Nanobody design against an MmcQ/YjbR family protein

The target was an MmcQ/YjbR family DNA-binding protein from the Terrabacteria group.

Target sequence: MGADTAAADVPALLERVRAECLALPEATERLSHGSPSFFVRKMFLTWVDDHHGDGNTGFWCAAPPGAQTALLAEDPERFFHPPYVGGRGWLGVRLVLASGRAPDWDEITELIEDAYRTVAPAKLVRALDER

Starting nanobody, numbered sequentially along the chain: DVQLVESGGGLVQPGGSLRLSCAASGRSFKYRAYGWFRQAPGKAREFVVAISRSGNTEDAVSLEGRFTISRDNAKNTVYLQINSLRPEDTAVYYCASARVLLIEDFDLPENYLYWGQGTLVTVSS

Modelled complex:
Amino acid sequence: MGADTAAADVPALLERVRAECLALPEATERLSHGSPSFFVRKMFLTWVDDHHGDGNTGFWCAAPPGAQTALLAEDPERFFHPPYVGGRGWLGVRLVLASGRAPDWDEITELIEDAYRTVAPAKLVRALDER
Amino acid sequence: DVQLVESGGGLVQPGGSLRLSCAASGRSFKYRAYGWFRQAPGKAREFVVAISRSGNTEDAVSLEGRFTISRDNAKNTVYLQINSLRPEDTAVYYCASARVLLIEDFDLPENYLYWGQGTLVTVSS
């Protein structure tokens, strides 16, 4: 059963996403509509867990033009069109998959950093990239 | 955090062929797009060809398909095959690594985060 580790691992998944977001220059956390959400002046990522009963555990994140469409086509099990922000090109990312596939943290870390790059001022993007 | 080292440049005859390599170090090679750019003496850096994370390629139309990019994810290496070399292909060739989410606009240098030091290709006349 691919889902039986999801309930035990969900707090650890959130904590890792939180740690990676907060390691980025000047990133802050606050709740948005009850969900942990991460900002560099603007929101670049929000945590989601069964949003309005949709069964998704993971996050929605900012993405540059074309990325949402391309990644959904490449791996529709992992990526989705999120509600509300999806019309702006944001990307939904599932961390718990029905197939039982584990999160690919090399990719997820890069997605978090690229979400940050999409919204952060150029000065802070340079600070990230020169670290 | 990503380092790129080009190799394979040198002196070649017109009409010849050359294969450049770009060894990448650091994380996440398979999730990134890569591009080759070149800069001839006294000219601006220009786009040659790029390869997406999924293996799709885009090349500069003016180069008439003479430049082919490929990638080997097991070796963390990007290649540039240059065929039918002409004297105007003389330039320093640079490998560049894009952000993970880059899907379009591969010809814009500002979309690339990391750059190699370049390798010189000289085509004699």

No binding measurements entered this account; every structure and outcome was predicted.

The first round changed binder Ser28, in CDR1, to Gly, and the predicted grip neither tightened nor loosened appreciably. Serine had rested against target Glu110, whereas glycine only grazed target Asp106. The serine contact seemed dispensable, and the starting design remained the template.

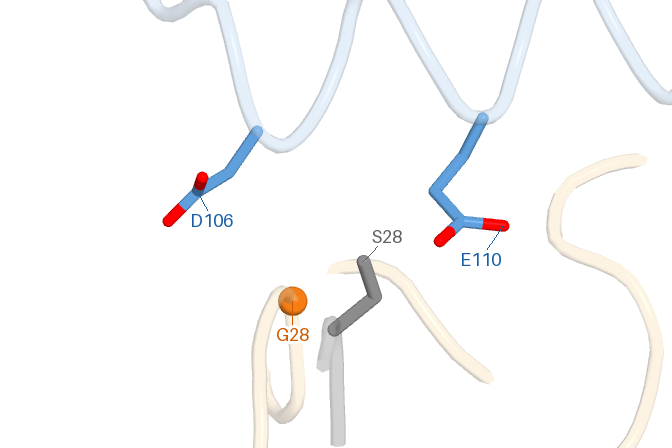
Ser28 to Gly near target Asp106 and Glu110, with the old side chain gray, the new orange and target residues blue. Here and below, any dashes link polar atoms that lie close in one sampled model; the discussion ignores those that don't recur across predictions.

Val100 to Ser, in CDR3, was computed to favor binding. Serine kept valine's contact with target Glu110 and its backbone hydrogen bond to target Asp114, and added another hydrogen bond to that aspartate. A small hydroxyl probably suited this acidic stretch of helix. The variant became the template.

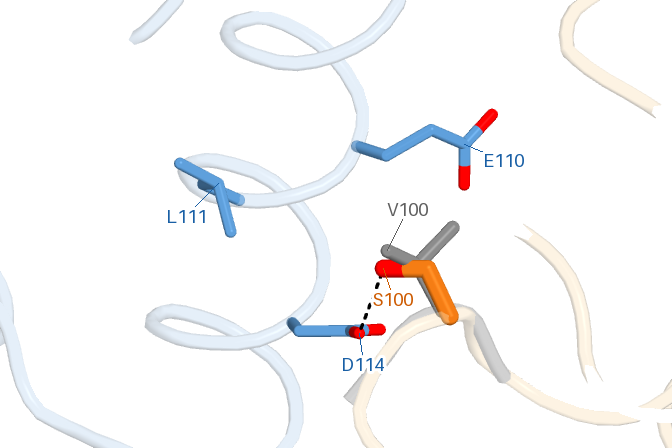
Val100 to Ser beside target Glu110, Leu111 and Asp114.

Ile103 to Val, also in CDR3, was in a word neutral for predicted binding. The shorter side chain still met target Gly66 but no longer reached Ala70, a contact that apparently mattered little. Ile103 stayed.

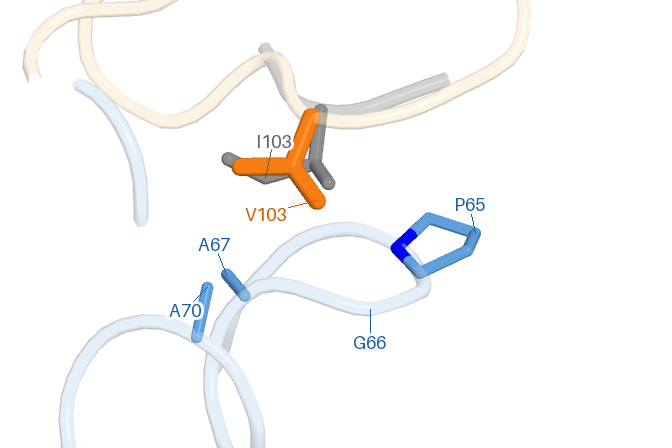
Ile103 to Val near target Gly66, Ala67 and Ala70.

After Ser28 to Asp together with Ser100 to Asn, the binder showed a large predicted loss of affinity. The serines had hydrogen-bonded to the target's Asp106 backbone and Asp114, respectively. The variant could not be placed reliably, so its contacts were unknown. An added carboxylate may have been repelled by the acidic surface, but this round could not separate the two replacements, and neither was kept.

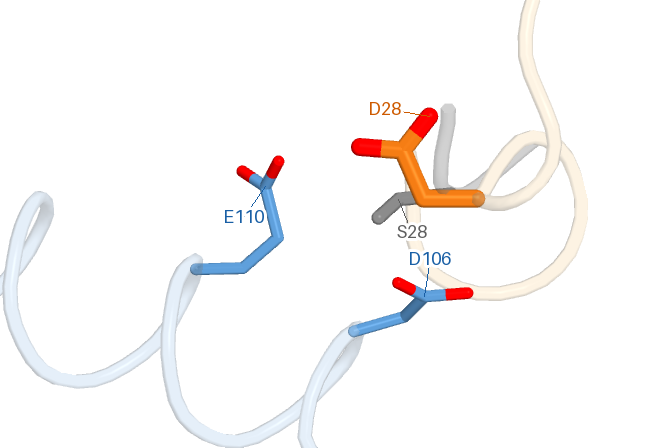
Ser28 to Asp near target Asp106 and Glu110, with the variant laid onto the earlier pose.

Ser100 to Tyr left the predicted advantage with the template. The ring lay against target Pro64, Ala67 and Leu71, and the residue still hydrogen-bonded to Asp114. However, the binder shifted, and its Arg53 lost a salt bridge to target Glu74. Accommodating the ring seemingly cost more than it gained.

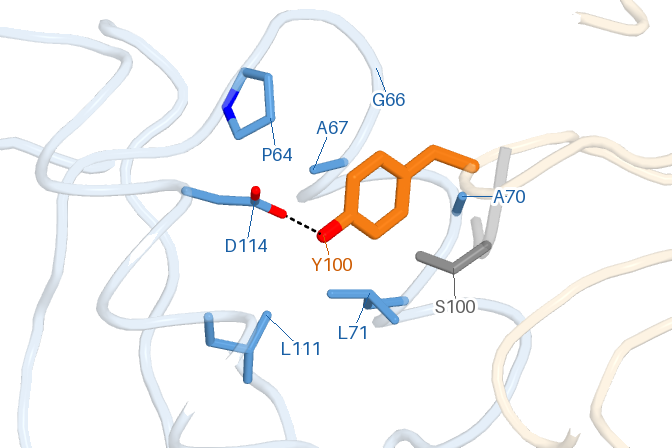
Ser100 to Tyr near target Pro64, Ala67, Leu71 and Asp114, with the old binder laid onto the new pose.

With Ser100 to Asn alone, the modelled grip loosened. Asparagine touched target Pro64 and Asp114 but made neither of serine's hydrogen bonds to the latter. Polarity alone was evidently not enough, and serine stayed.

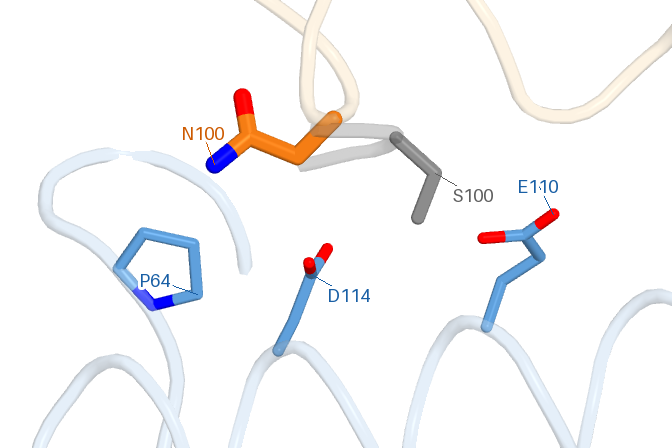
Ser100 to Asn beside target Pro64, Glu110 and Asp114.

Tyr31 to Lys, in CDR1, was computed to be strongly negative for binding. Tyrosine had hydrogen-bonded to target Asp104 and spread across Asp104, Asp106 and Glu107. Lysine offered only a salt bridge to Asp104, and binder Arg99 also lost contacts with target Pro64 and Asp114. Even among acids, a matching charge apparently could not substitute for the broad ring, which was retained.

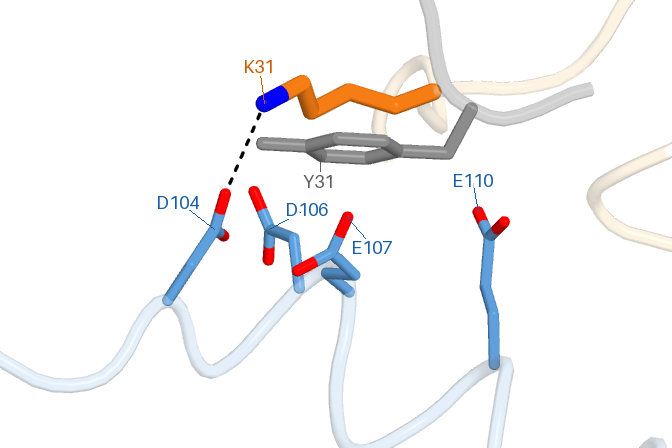
Tyr31 to Lys among target Asp104, Asp106, Glu107 and Glu110.

Ser100 to Pro with Glu104 to Gly, both in the binder's CDR3, came out worse in prediction. Proline, having neither a hydroxyl nor a backbone NH, touched target Glu110 and Asp114 without hydrogen bonding. Glycine gave up the glutamate's contact with target Pro65. Either loss could have contributed, and the pair was dropped.

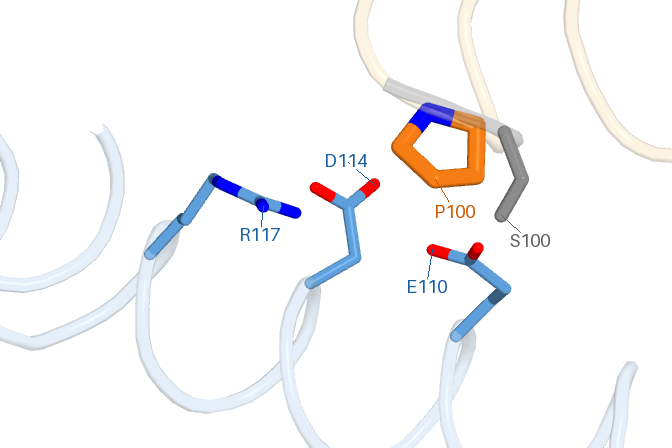
Ser100 to Pro near target Glu110, Asp114 and Arg117.

After Arg27 to Gly, in CDR1, predicted affinity fell below the template's. Arginine had formed salt bridges with target Glu110 and Glu113, while glycine made no lasting contact. A long, positive side chain appeared useful opposite these helical acids, and Arg27 stayed.

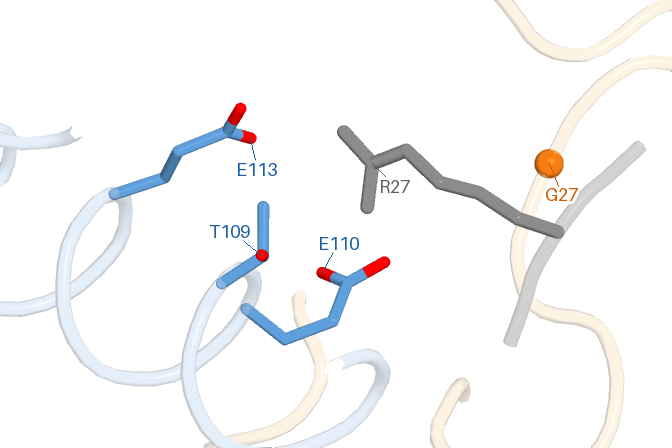
Arg27 to Gly near target Glu110 and Glu113.

Leu102 to Ile, in CDR3, gave the predicted advantage to the variant. Leucine had made no stable contact, but in a shifted pose isoleucine settled against target Ala67, Ala70 and Leu71. Covering this nonpolar helix face plausibly outweighed bringing binder Arg27 and Arg32 near the similarly charged target Arg117. This became the template, in which Ser100 touched target Asp114 without its earlier hydrogen bonds.

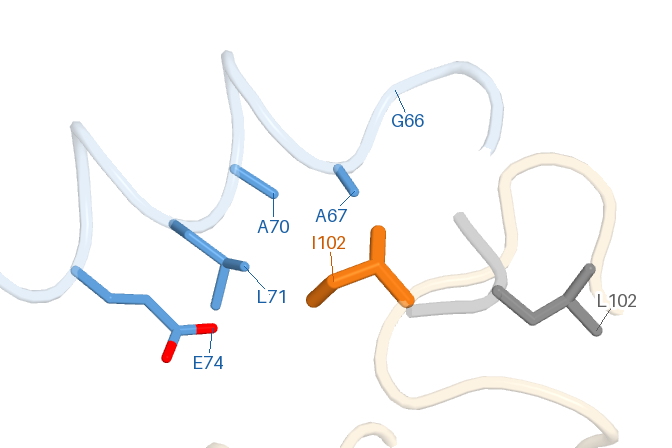
Leu102 to Ile beside target Ala67, Ala70 and Leu71.

With Ser100 to Phe, the modelled grip loosened sharply. The ring left target Asp114 for Pro64, Ala67 and Leu71, the binder shifted, and its Arg53 lost the salt bridge to target Glu74. This echoed the tyrosine variant, and the ring may also have competed for the surface used by binder Ile102. The template was unchanged.

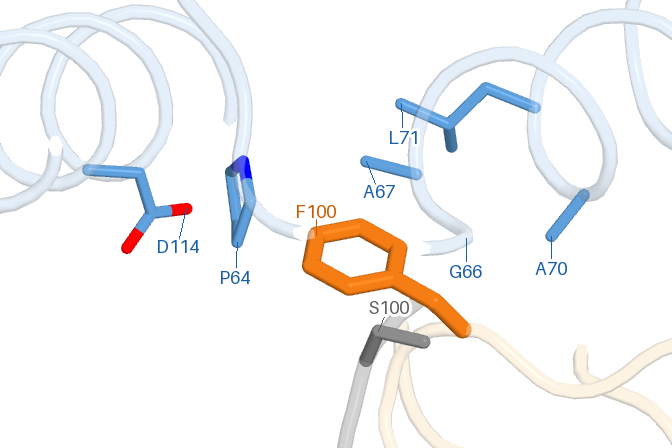
Ser100 to Phe near target Pro64, Ala67, Leu71 and Asp114, with the old binder laid onto the new pose.

Tyr34 to Thr combined with Ser100 to Phe was computed to be positive for binding. Binder position 34, in CDR1, had no persistent target contact before or after. Yet Phe100 now kept serine's contact with target Asp114 and added Pro64 and Arg117, whose flat charged group can pair well with a ring. Since phenylalanine alone had fared poorly on the same template, Thr34 made the difference in this pairing, perhaps by giving CDR3 room to settle differently. Thr34 was not tested alone, and both replacements entered the template.

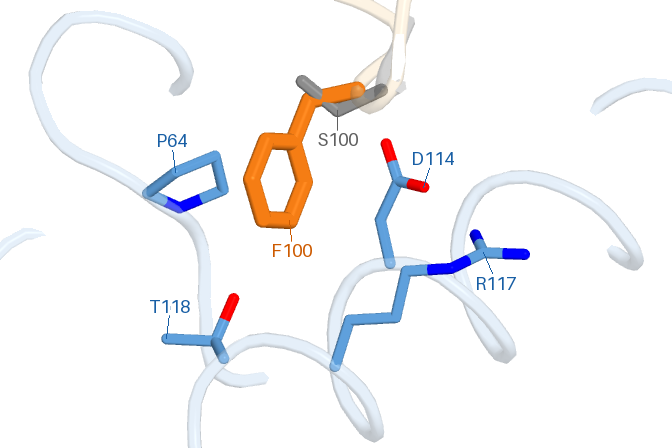
Ser100 to Phe, in the Thr34 variant, beside target Pro64, Asp114 and Arg117.

Arg53 to Gln, in CDR2, with Phe100 to Leu was far worse in prediction. Glutamine merely brushed target Glu74, losing arginine's salt bridges to Glu74 and Glu107. The binder adopted another pose, with Leu100 against target Glu107, Glu110 and Leu111, away from the ring's former partners. The loss could not be assigned to either replacement, and neither was kept.

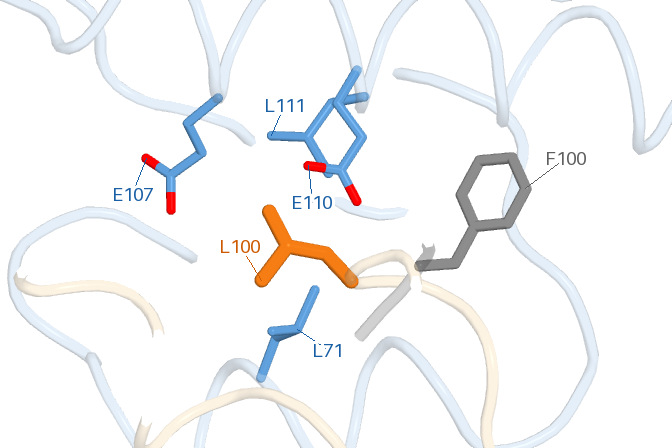
Phe100 to Leu near target Glu107, Glu110 and Leu111, with the old binder laid onto the new pose.

After Arg53 to Tyr with Arg99 to Lys, in CDR3, the binder showed a predicted loss of affinity. Tyrosine touched target Leu71 and Glu74 and hydrogen-bonded to Glu107, but could not form salt bridges. Lysine lost arginine's bridge to target Asp129 and only skimmed Asp114 and Arg117. Weaker charge pairing was a likely cause, though each site's share was unknown. Both arginines stayed.

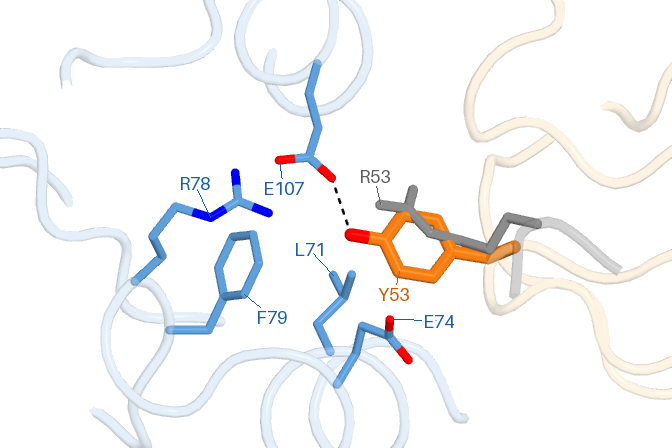
Arg53 to Tyr beside target Leu71, Glu74 and Glu107.

Ala33 to Pro, in CDR1, roughly tied with the template in predicted binding. Neither residue held a contact with the target, and small gains elsewhere, including binder Arg53 touching target Leu71, brought no clear benefit. Alanine stayed.

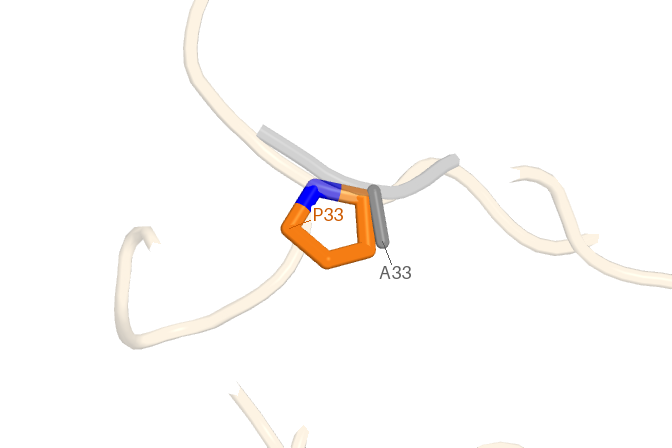
Ala33 to Pro, with no target residue near enough to draw.

The best design overall therefore carried Tyr34 to Thr, Val100 to Phe (by way of serine) and Leu102 to Ile. It was predicted to bind far better than the start, with a confidently modelled interface.

Final sequence: DVQLVESGGGLVQPGGSLRLSCAASGRSFKYRATGWFRQAPGKAREFVVAISRSGNTEDAVSLEGRFTISRDNAKNTVYLQINSLRPEDTAVYYCASARFLIIEDFDLPENYLYWGQGTLVTVSS

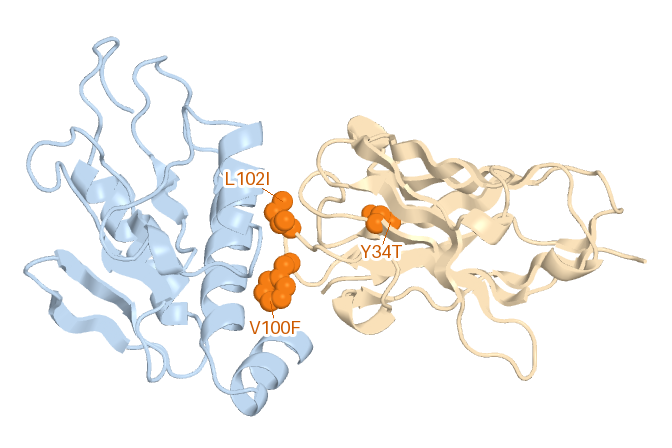
The whole final complex, with the target pale blue, the binder pale orange and the changed side chains as orange spheres.

The predictions favored a binder that met this target's acids with arginines: binder Arg27 at Glu110 and Glu113, Arg32 at Glu110 and Asp114, Arg53 at Glu74 and Glu107, and Arg99 at Asp129. Of these, only Arg27 was tested alone. Binder position 31 favored tyrosine, with its ring and hydrogen bond at target Asp104. The nonpolar surface suited branched hydrophobic side chains, with binder Leu101 at target Leu111 and Ile102 at Ala67, Ala70 and Leu71. Binder position 100 depended on context, favoring serine while Tyr34 was present, and phenylalanine against target Pro64, Asp114 and Arg117 once Thr34 accompanied it.

The predictions argued against removing Arg27, trading the Tyr31 ring for lysine, placing asparagine at position 100, or putting a ring there while keeping Tyr34. Less certainly, because they came with other changes, they also discouraged an acid at position 28 and a neutral residue at position 53.